Nanobody edits against a Candidatus Marsarchaeota transposase

The target is a transposase from Candidatus Marsarchaeota, possibly one domain of it: MGVLETQLEVACKLYNTLLHAEQEEYEKNKHSMSRNEFRQLALDLRRRNPEFQALHSQVTQQVAERF
The starting nanobody, numbered like the target straight along its chain, is: QVQLQESGGGLVMTGGSLRLSCAVSGRTYGVFFRAWFRQAPGKEREFVSGMNWFDGTTYSADSVKDRFTISRDKTKNTVYLQMNSLKPEDTAVYYCAASLRVGSPGVTSPDYFDYWGQGTQVTVSS

Modelled complex:
């Protein structure tokens, strides 16, 4: 298992976590999260979750920007 | 500024049931793990039951696992604790807690949780 494969797996997990947060927020509050809200949530997730810290913070923000 | 509010506590006889609710307000997104803790007078706050909000996986302390069930209503952003077969030793202030953490290691520790409610009293009489 190479470092690149681990990075991709972690990035996918982060993306799915952000997607779930967005879907729940829209269903409950009809709120489409802004790009800044996604970016801040992604950085918060990285800070609090060791498994996401395999990603550099810039990569973390790039995952959030796909929304 | 995630805010948690518990409700549903009260006085109940031994053998009775209660359902606690914990609603989230303020910032409502990004709260991925939720749990119930309790604290009896003179004791440390202890884990009761928790849930990974993302995948629905639940965790319960051995002392309550056969009697208490954690559940959720995603549309109300609310987590519940169904408490059955209550005993006097279940008497405590019950706290709702929530975390930005999404993994399971450490979920029974208060340090895992970032946000806490003010608590609701449950009193079980003989």
Everything said here about structure or binding, outcomes included, is computed by a model; nothing has been measured in a laboratory.

Give me a call on Leu100 to Asp, an edit in CDR3 of the nanobody: keep, cut, or indifferent?

Cut; predicted binding worsens, and the parent sequence stays as it is. In the parent, Leu100 lies against the target's Arg48, and its backbone hydrogen-bonds to the target's Asn49. With Asp100 the model no longer settles on a trustworthy docked arrangement, so there are no new contacts to read. Asp could in principle attract Arg48, so the likelier problem is the loss of a greasy side chain where the parent uses one.

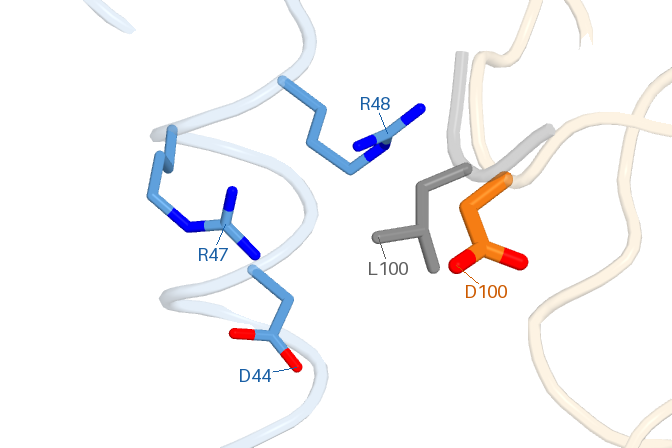
Close-up of Leu100 to Asp with the target's Asp44, Arg47 and Arg48; the old side chain is gray, the new one orange and the target's residues blue. Throughout, dashed lines are the polar contacts of just the one model drawn; the description keeps to bonds found in a majority of the models.

Sorry for my English, but I want to ask: after the Phe54 to Gly mutation in CDR2, is the predicted binding to the target going down?

No, it stays level, and the edit is not carried forward. Phe54 rests on the target's Thr17 and His20, while Gly54, with no side chain, has no lasting contact of its own. Elsewhere in this mutant, the nanobody's Tyr29 reaches the target's Leu41 and its Leu100 reaches Asp44. Those small gains may offset the loss, or Phe54 may simply contribute little.

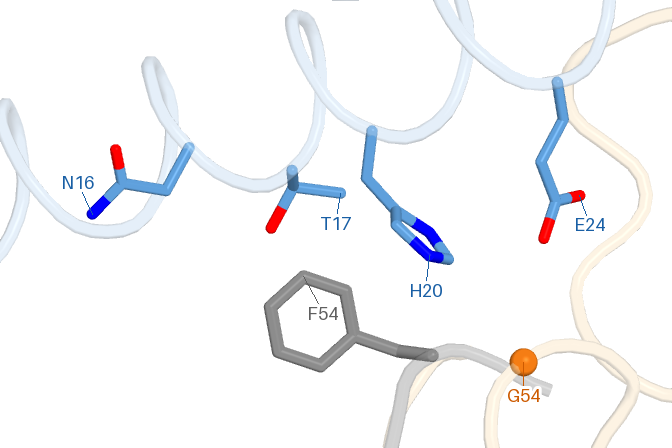
Close-up of Phe54 to Gly with the target's Asn16, Thr17, His20 and Glu24.

Classify the Val102 to Ala variant, another CDR3 edit, as affinity-enhancing, affinity-reducing, or neutral toward the target, as predicted.

Affinity-reducing, by the model's estimate; the parent sequence keeps Val102. That valine sits against the target's Phe52, and its backbone hydrogen-bonds to the target's Asn49. The alanine mutant gives no reliable docked structure. Alanine is still nonpolar but smaller, so a plausible reading is that it covers too little of Phe52.

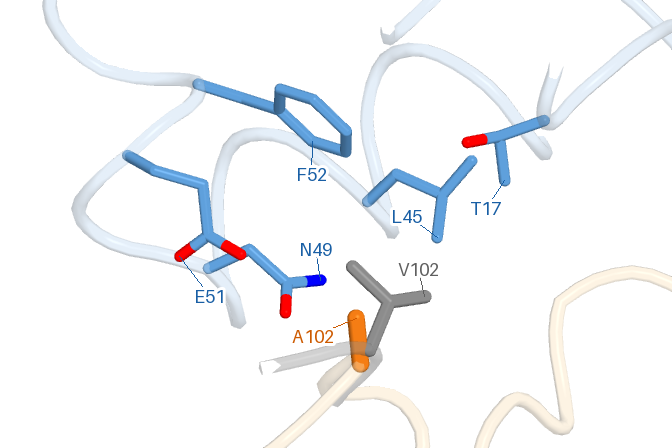
Close-up of Val102 to Ala, laid onto the earlier design's pose, with the target's Leu45, Asn49, Glu51 and Phe52 among the residues drawn.

Does Phe32 to Thr, in CDR1, sacrifice predicted binding strength?

Yes, strength is expected to drop, and the edit is left behind. Phe32 nestles among the target's Thr17, Ala21 and Leu45, a largely nonpolar patch. Once it becomes threonine, the model cannot place the nanobody with confidence. Threonine is smaller, more polar and not aromatic, which probably suits this patch poorly.

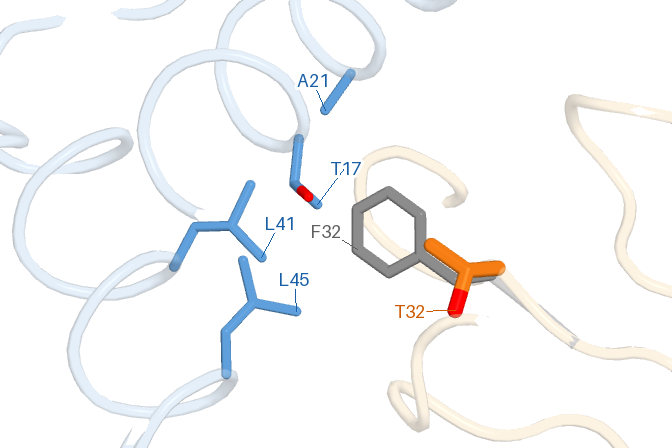
Close-up of Phe32 to Thr with the target's Thr17, Ala21, Leu41 and Leu45.

Give me a call on Arg101 to Tyr, in CDR3: keep, cut, or indifferent?

Indifferent; predicted binding is flat, and the parent sequence retains Arg101. This arginine lies along the target's Arg48 and its side chain hydrogen-bonds to that residue's backbone, but the two positive charges are also close together. Tyr101 only grazes the target's Asn49. In CDR1, the nanobody's Arg27 loses its salt bridge with the target's Asp44 and Thr28 loses a hydrogen bond to Asn29, while Gly26 and Thr28 form new ones to Asn29 and Glu25. Removing the clash of like charges may help pay for the lost contacts.

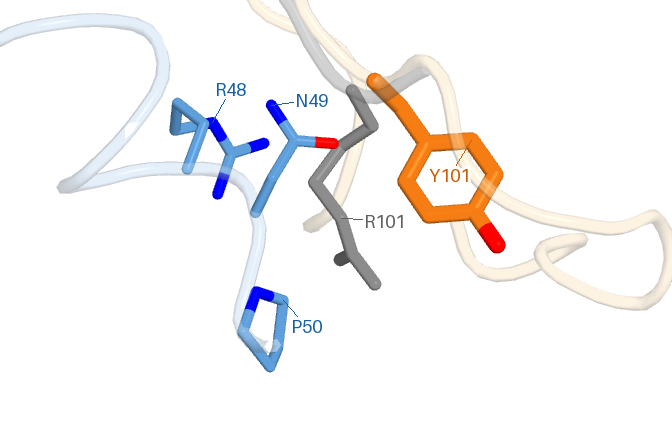
Close-up of Arg101 to Tyr with the target's Arg48, Asn49 and Pro50.

Sorry for my English, but I want to ask: after the Phe32 to Pro mutation in CDR1, is the predicted binding to the target going down?

Yes, it goes down, so Phe32 remains in the parent sequence. The contacts at stake are again those with the target's Thr17, Ala21 and Leu45, and again the mutant yields no dependable pose. Proline is nonpolar, unlike threonine, yet it fares no better in kind. Together the two mutants suggest that this spot needs the size and aromatic ring of phenylalanine, not merely a lack of polarity.

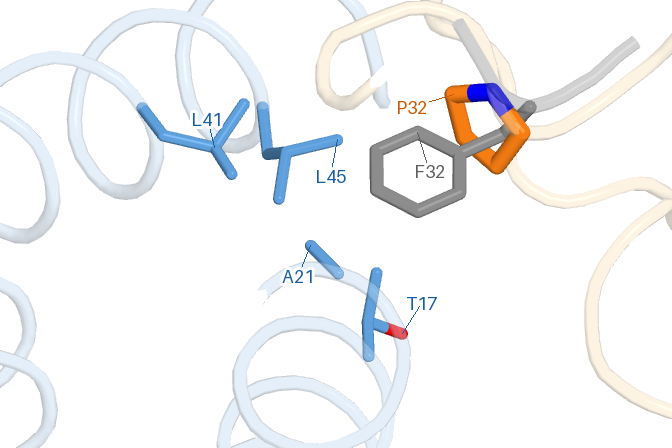
Close-up of Phe32 to Pro with the target's Thr17, Ala21, Leu41 and Leu45.

Classify the Asp114 to Trp variant, an edit late in CDR3, as affinity-enhancing, affinity-reducing, or neutral toward the target, as predicted.

Affinity-reducing, the model says, and Asp114 stays. In the parent it forms a salt bridge with the target's Arg48. Tryptophan is large and uncharged, so it cannot replace that pairing, and the model finds no convincing arrangement for the mutant. The lost charge is the simplest explanation, though the added bulk could also matter.

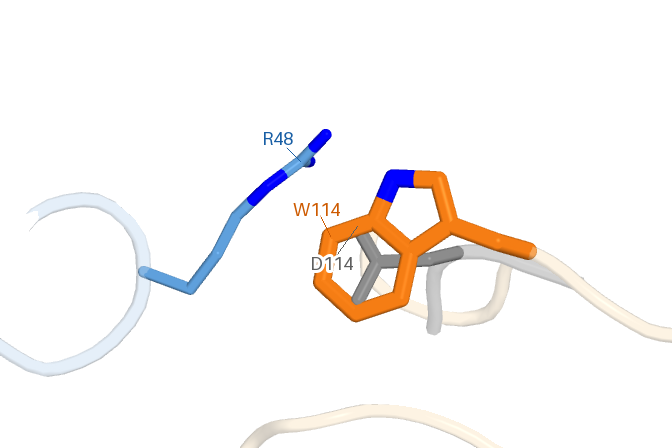
Close-up of Asp114 to Trp with the target's Arg48.

Does Tyr29 to Arg, in CDR1, sacrifice predicted binding strength?

Yes, strength is predicted to suffer, and the parent sequence holds on to Tyr29. The tyrosine lies across the target's Glu25, Met33 and Glu37. An arginine might seem welcome beside two acids, but the mutant has no docked pose worth trusting. The possible charge attraction apparently does not make up for the missing aromatic ring.

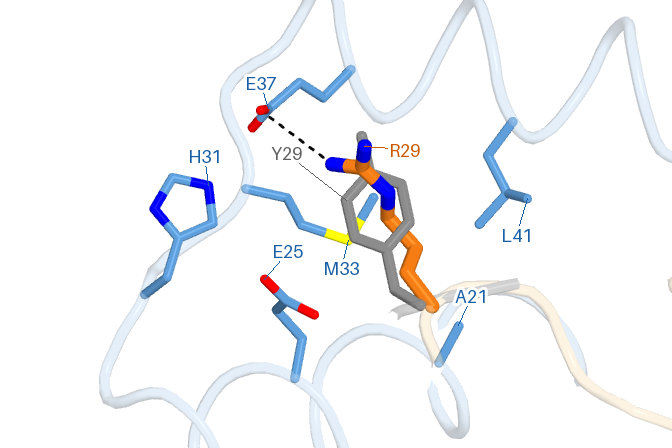
Close-up of Tyr29 to Arg with the target's Glu25, His31, Met33, Glu37 and Leu41 among the residues drawn.

Give me a call on Gly30 to Ala, in CDR1: keep, cut, or indifferent?

Keep; predicted binding improves, and the parent sequence now carries Ala30. The residue itself does little: Gly30 comes near the target's Ala21 and Leu41, and Ala30 just reaches Leu41. Next to it, the nanobody's Tyr29 gains contact with Ala21 and Leu41 but leaves Glu37, while Thr28 loses hydrogen bonds to the target's Glu25 and Asn29. A little more nonpolar surface near Leu41 may help, but these mixed contacts don't fully explain the gain.

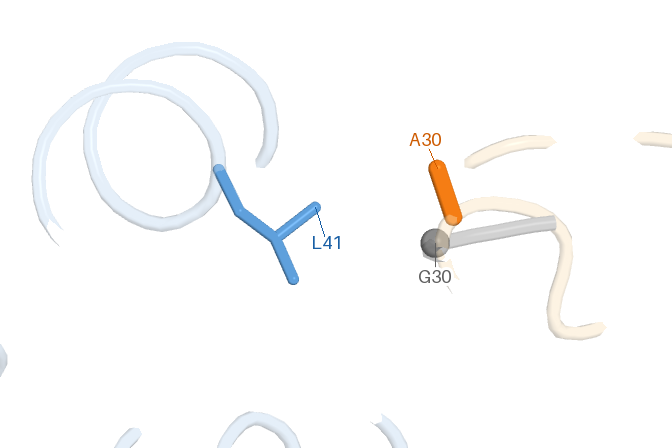
Close-up of Gly30 to Ala with the target's Leu41.

Sorry for my English, but I want to ask: after the Phe54 to Trp mutation in CDR2, is the predicted binding to the target going down?

No, it stays level, and Phe54 is kept. In the current parent, Phe54 touches the target's His20 and Glu24. Trp54 stays against His20 and adds a hydrogen bond to it, but gives up Glu24. Since glycine was also neutral here, the side chain at position 54 seems to carry little of the predicted binding.

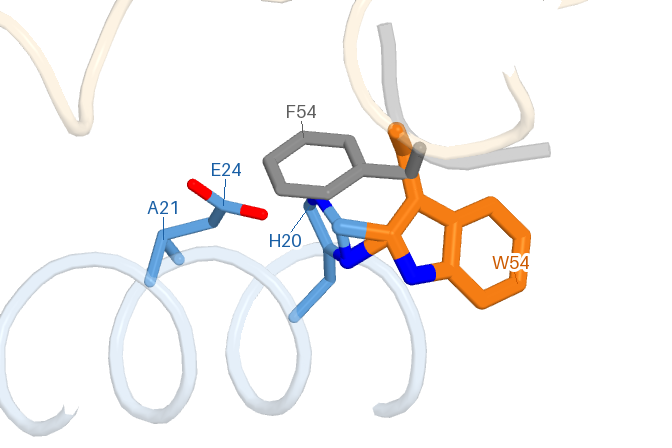
Close-up of Phe54 to Trp with the target's His20, Ala21 and Glu24.

Classify the Trp53 to Thr variant, in CDR2, as affinity-enhancing, affinity-reducing, or neutral toward the target, as predicted.

Affinity-enhancing, and by a large predicted margin; Thr53 joins Ala30 in the parent sequence. Trp53 had a hydrogen bond to the target's Glu24. Thr53 instead uses its backbone to hydrogen-bond to His20. In CDR1, Thr28 regains its hydrogen bonds to the target's Glu25 and Asn29, and Tyr29 picks up His31 while losing Ala21. Perhaps the smaller residue relieves crowding and lets CDR1 settle, but the contact changes look modest beside so large a gain.

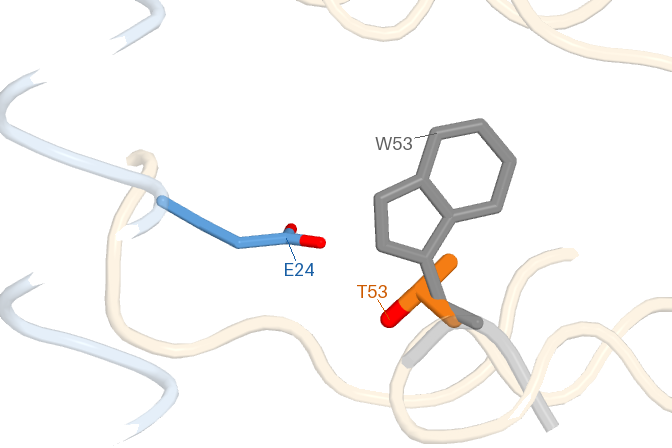
Close-up of Trp53 to Thr with the target's Glu24.

Does Tyr29 to Trp, in CDR1, sacrifice predicted binding strength?

No, strength is preserved in the prediction, but there is no gain to carry forward, so Tyr29 stays. Tyrosine covers the target's Glu25, His31, Met33 and Glu37; tryptophan covers the same four and adds Leu41. One aromatic side chain replaces another, which fits the flat result, whereas arginine at this position was harmful.

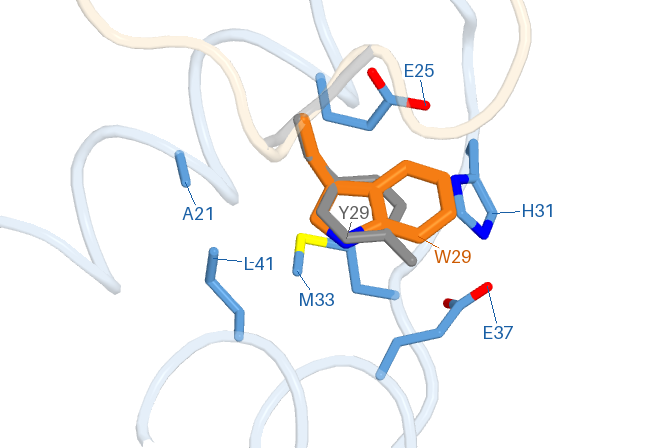
Close-up of Tyr29 to Trp with the target's Glu25, His31, Met33, Glu37 and Leu41 among the residues drawn.

Give me a call on Arg101 to Thr, in CDR3: keep, cut, or indifferent?

Cut; predicted binding worsens, and Arg101 remains. In this parent, the arginine lies along the target's Arg48 despite their matching charges. Thr101 only skims Arg48 and Asn49, and the neighboring Val102 shifts from the target's Phe52 to Asn49. Threonine removes the like charge just as tyrosine did, yet tyrosine was neutral, so side-chain size may be what counts. The two were tried in different parents, which leaves some doubt.

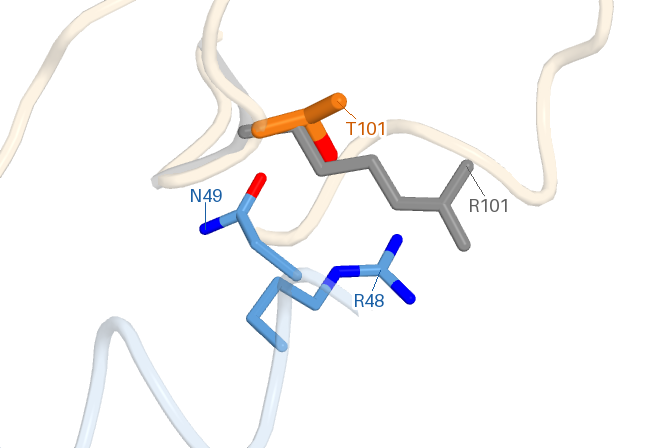
Close-up of Arg101 to Thr with the target's Arg48 and Asn49.

Sorry for my English, but I want to ask: after the Phe54 to Gln mutation in CDR2, is the predicted binding to the target going down?

No, it stays level, and the parent sequence is unchanged. Phe54 rests on the target's His20; Gln54 does too, and its backbone adds a hydrogen bond to the same histidine. Glycine, tryptophan and glutamine have now all been neutral here, so the position appears tolerant of size and polarity alike.

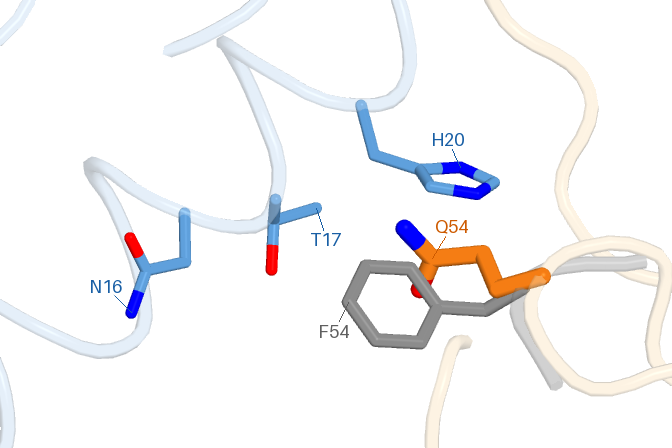
Close-up of Phe54 to Gln with the target's Asn16, Thr17 and His20.

Classify the Arg27 to His variant, in CDR1, as affinity-enhancing, affinity-reducing, or neutral toward the target, as predicted.

Affinity-reducing, according to the model; Arg27 is retained. It forms a salt bridge with the target's Asp44, and His27 makes no lasting contact. Histidine is shorter and often uncharged, so losing that pairing is a reasonable explanation. It is not a complete one, because the Arg101 to Tyr mutant also lost this salt bridge and stayed level.

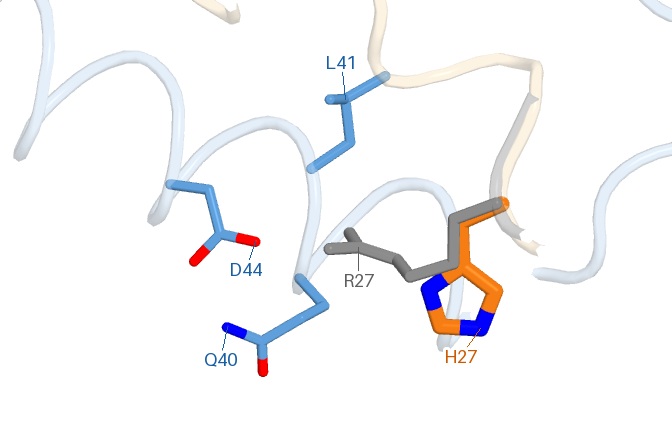
Close-up of Arg27 to His with the target's Gln40, Leu41 and Asp44.

Does Ala30 to Tyr, in CDR1, sacrifice predicted binding strength?

No, strength is predicted to improve, and Tyr30 replaces Ala30 in the parent sequence. Alanine only just met the target's Leu41. Tyrosine lies against Leu41 and Asp44, and its side chain hydrogen-bonds to Asp44 and to the backbone of Gln40. Elsewhere, Asn77 gains contact with the target's Lys28 and Leu100 with Leu45, while Arg27 and Arg72 lose salt bridges to Asp44 and Glu24. The likely benefit is a side chain offering both an aromatic ring and a polar group, enough to outweigh those losses.

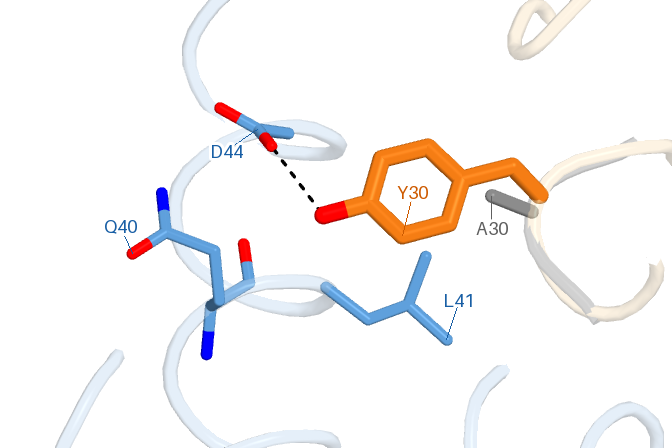
Close-up of Ala30 to Tyr with the target's Gln40, Leu41 and Asp44.

The best design overall is therefore the starting nanobody with Gly30 to Tyr, reached by way of alanine, and Trp53 to Thr. Its predicted binding is far better than the start's, and its modelled interface is confident: QVQLQESGGGLVMTGGSLRLSCAVSGRTYYVFFRAWFRQAPGKEREFVSGMNTFDGTTYSADSVKDRFTISRDKTKNTVYLQMNSLKPEDTAVYYCAASLRVGSPGVTSPDYFDYWGQGTQVTVSS

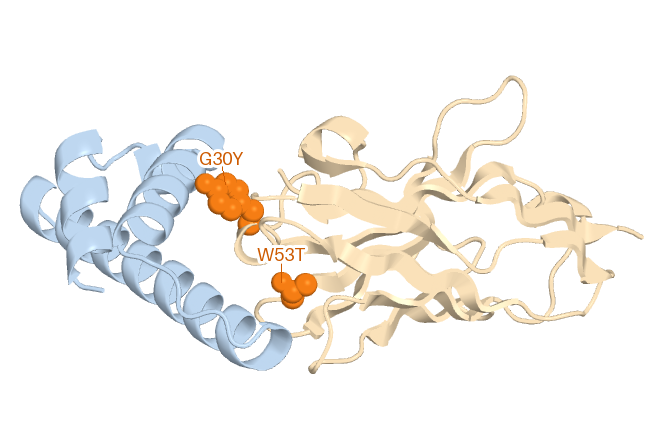
The whole final complex, target pale blue and nanobody pale orange, with the side chains that differ from the start shown as orange spheres.

What does this target want from a binder? The predictions favor a CDR1 rich in aromatic side chains. Position 32 should stay phenylalanine, set among the target's Thr17, His20, Ala21, Leu41 and Leu45; threonine and proline both fail there. Position 29 accepts tyrosine or tryptophan but not arginine, even with acids nearby. Position 30 rewards added side chain, and tyrosine, meeting Gln40, Leu41 and Asp44, is the best of the three residues seen.

In CDR3, the predictions favor nonpolar side chains at 100 and 102, with aspartate poor at the first and alanine too small at the second. An acid at 114 pairs with the target's Arg48, and tryptophan is no substitute. Position 101 seems to prefer a large side chain, arginine or tyrosine, over threonine, though that comparison spans two parents.

In CDR2, threonine at 53 is strongly favored over tryptophan, for reasons the contacts leave partly open, while 54 tolerates everything tried. Arginine at 27 is better than histidine, yet its salt bridge is absent from the final model, so the benefit of that contact remains uncertain. Above all, the predictions advise against putting small or polar residues where Phe32 sits, and against giving up the acid that faces Arg48.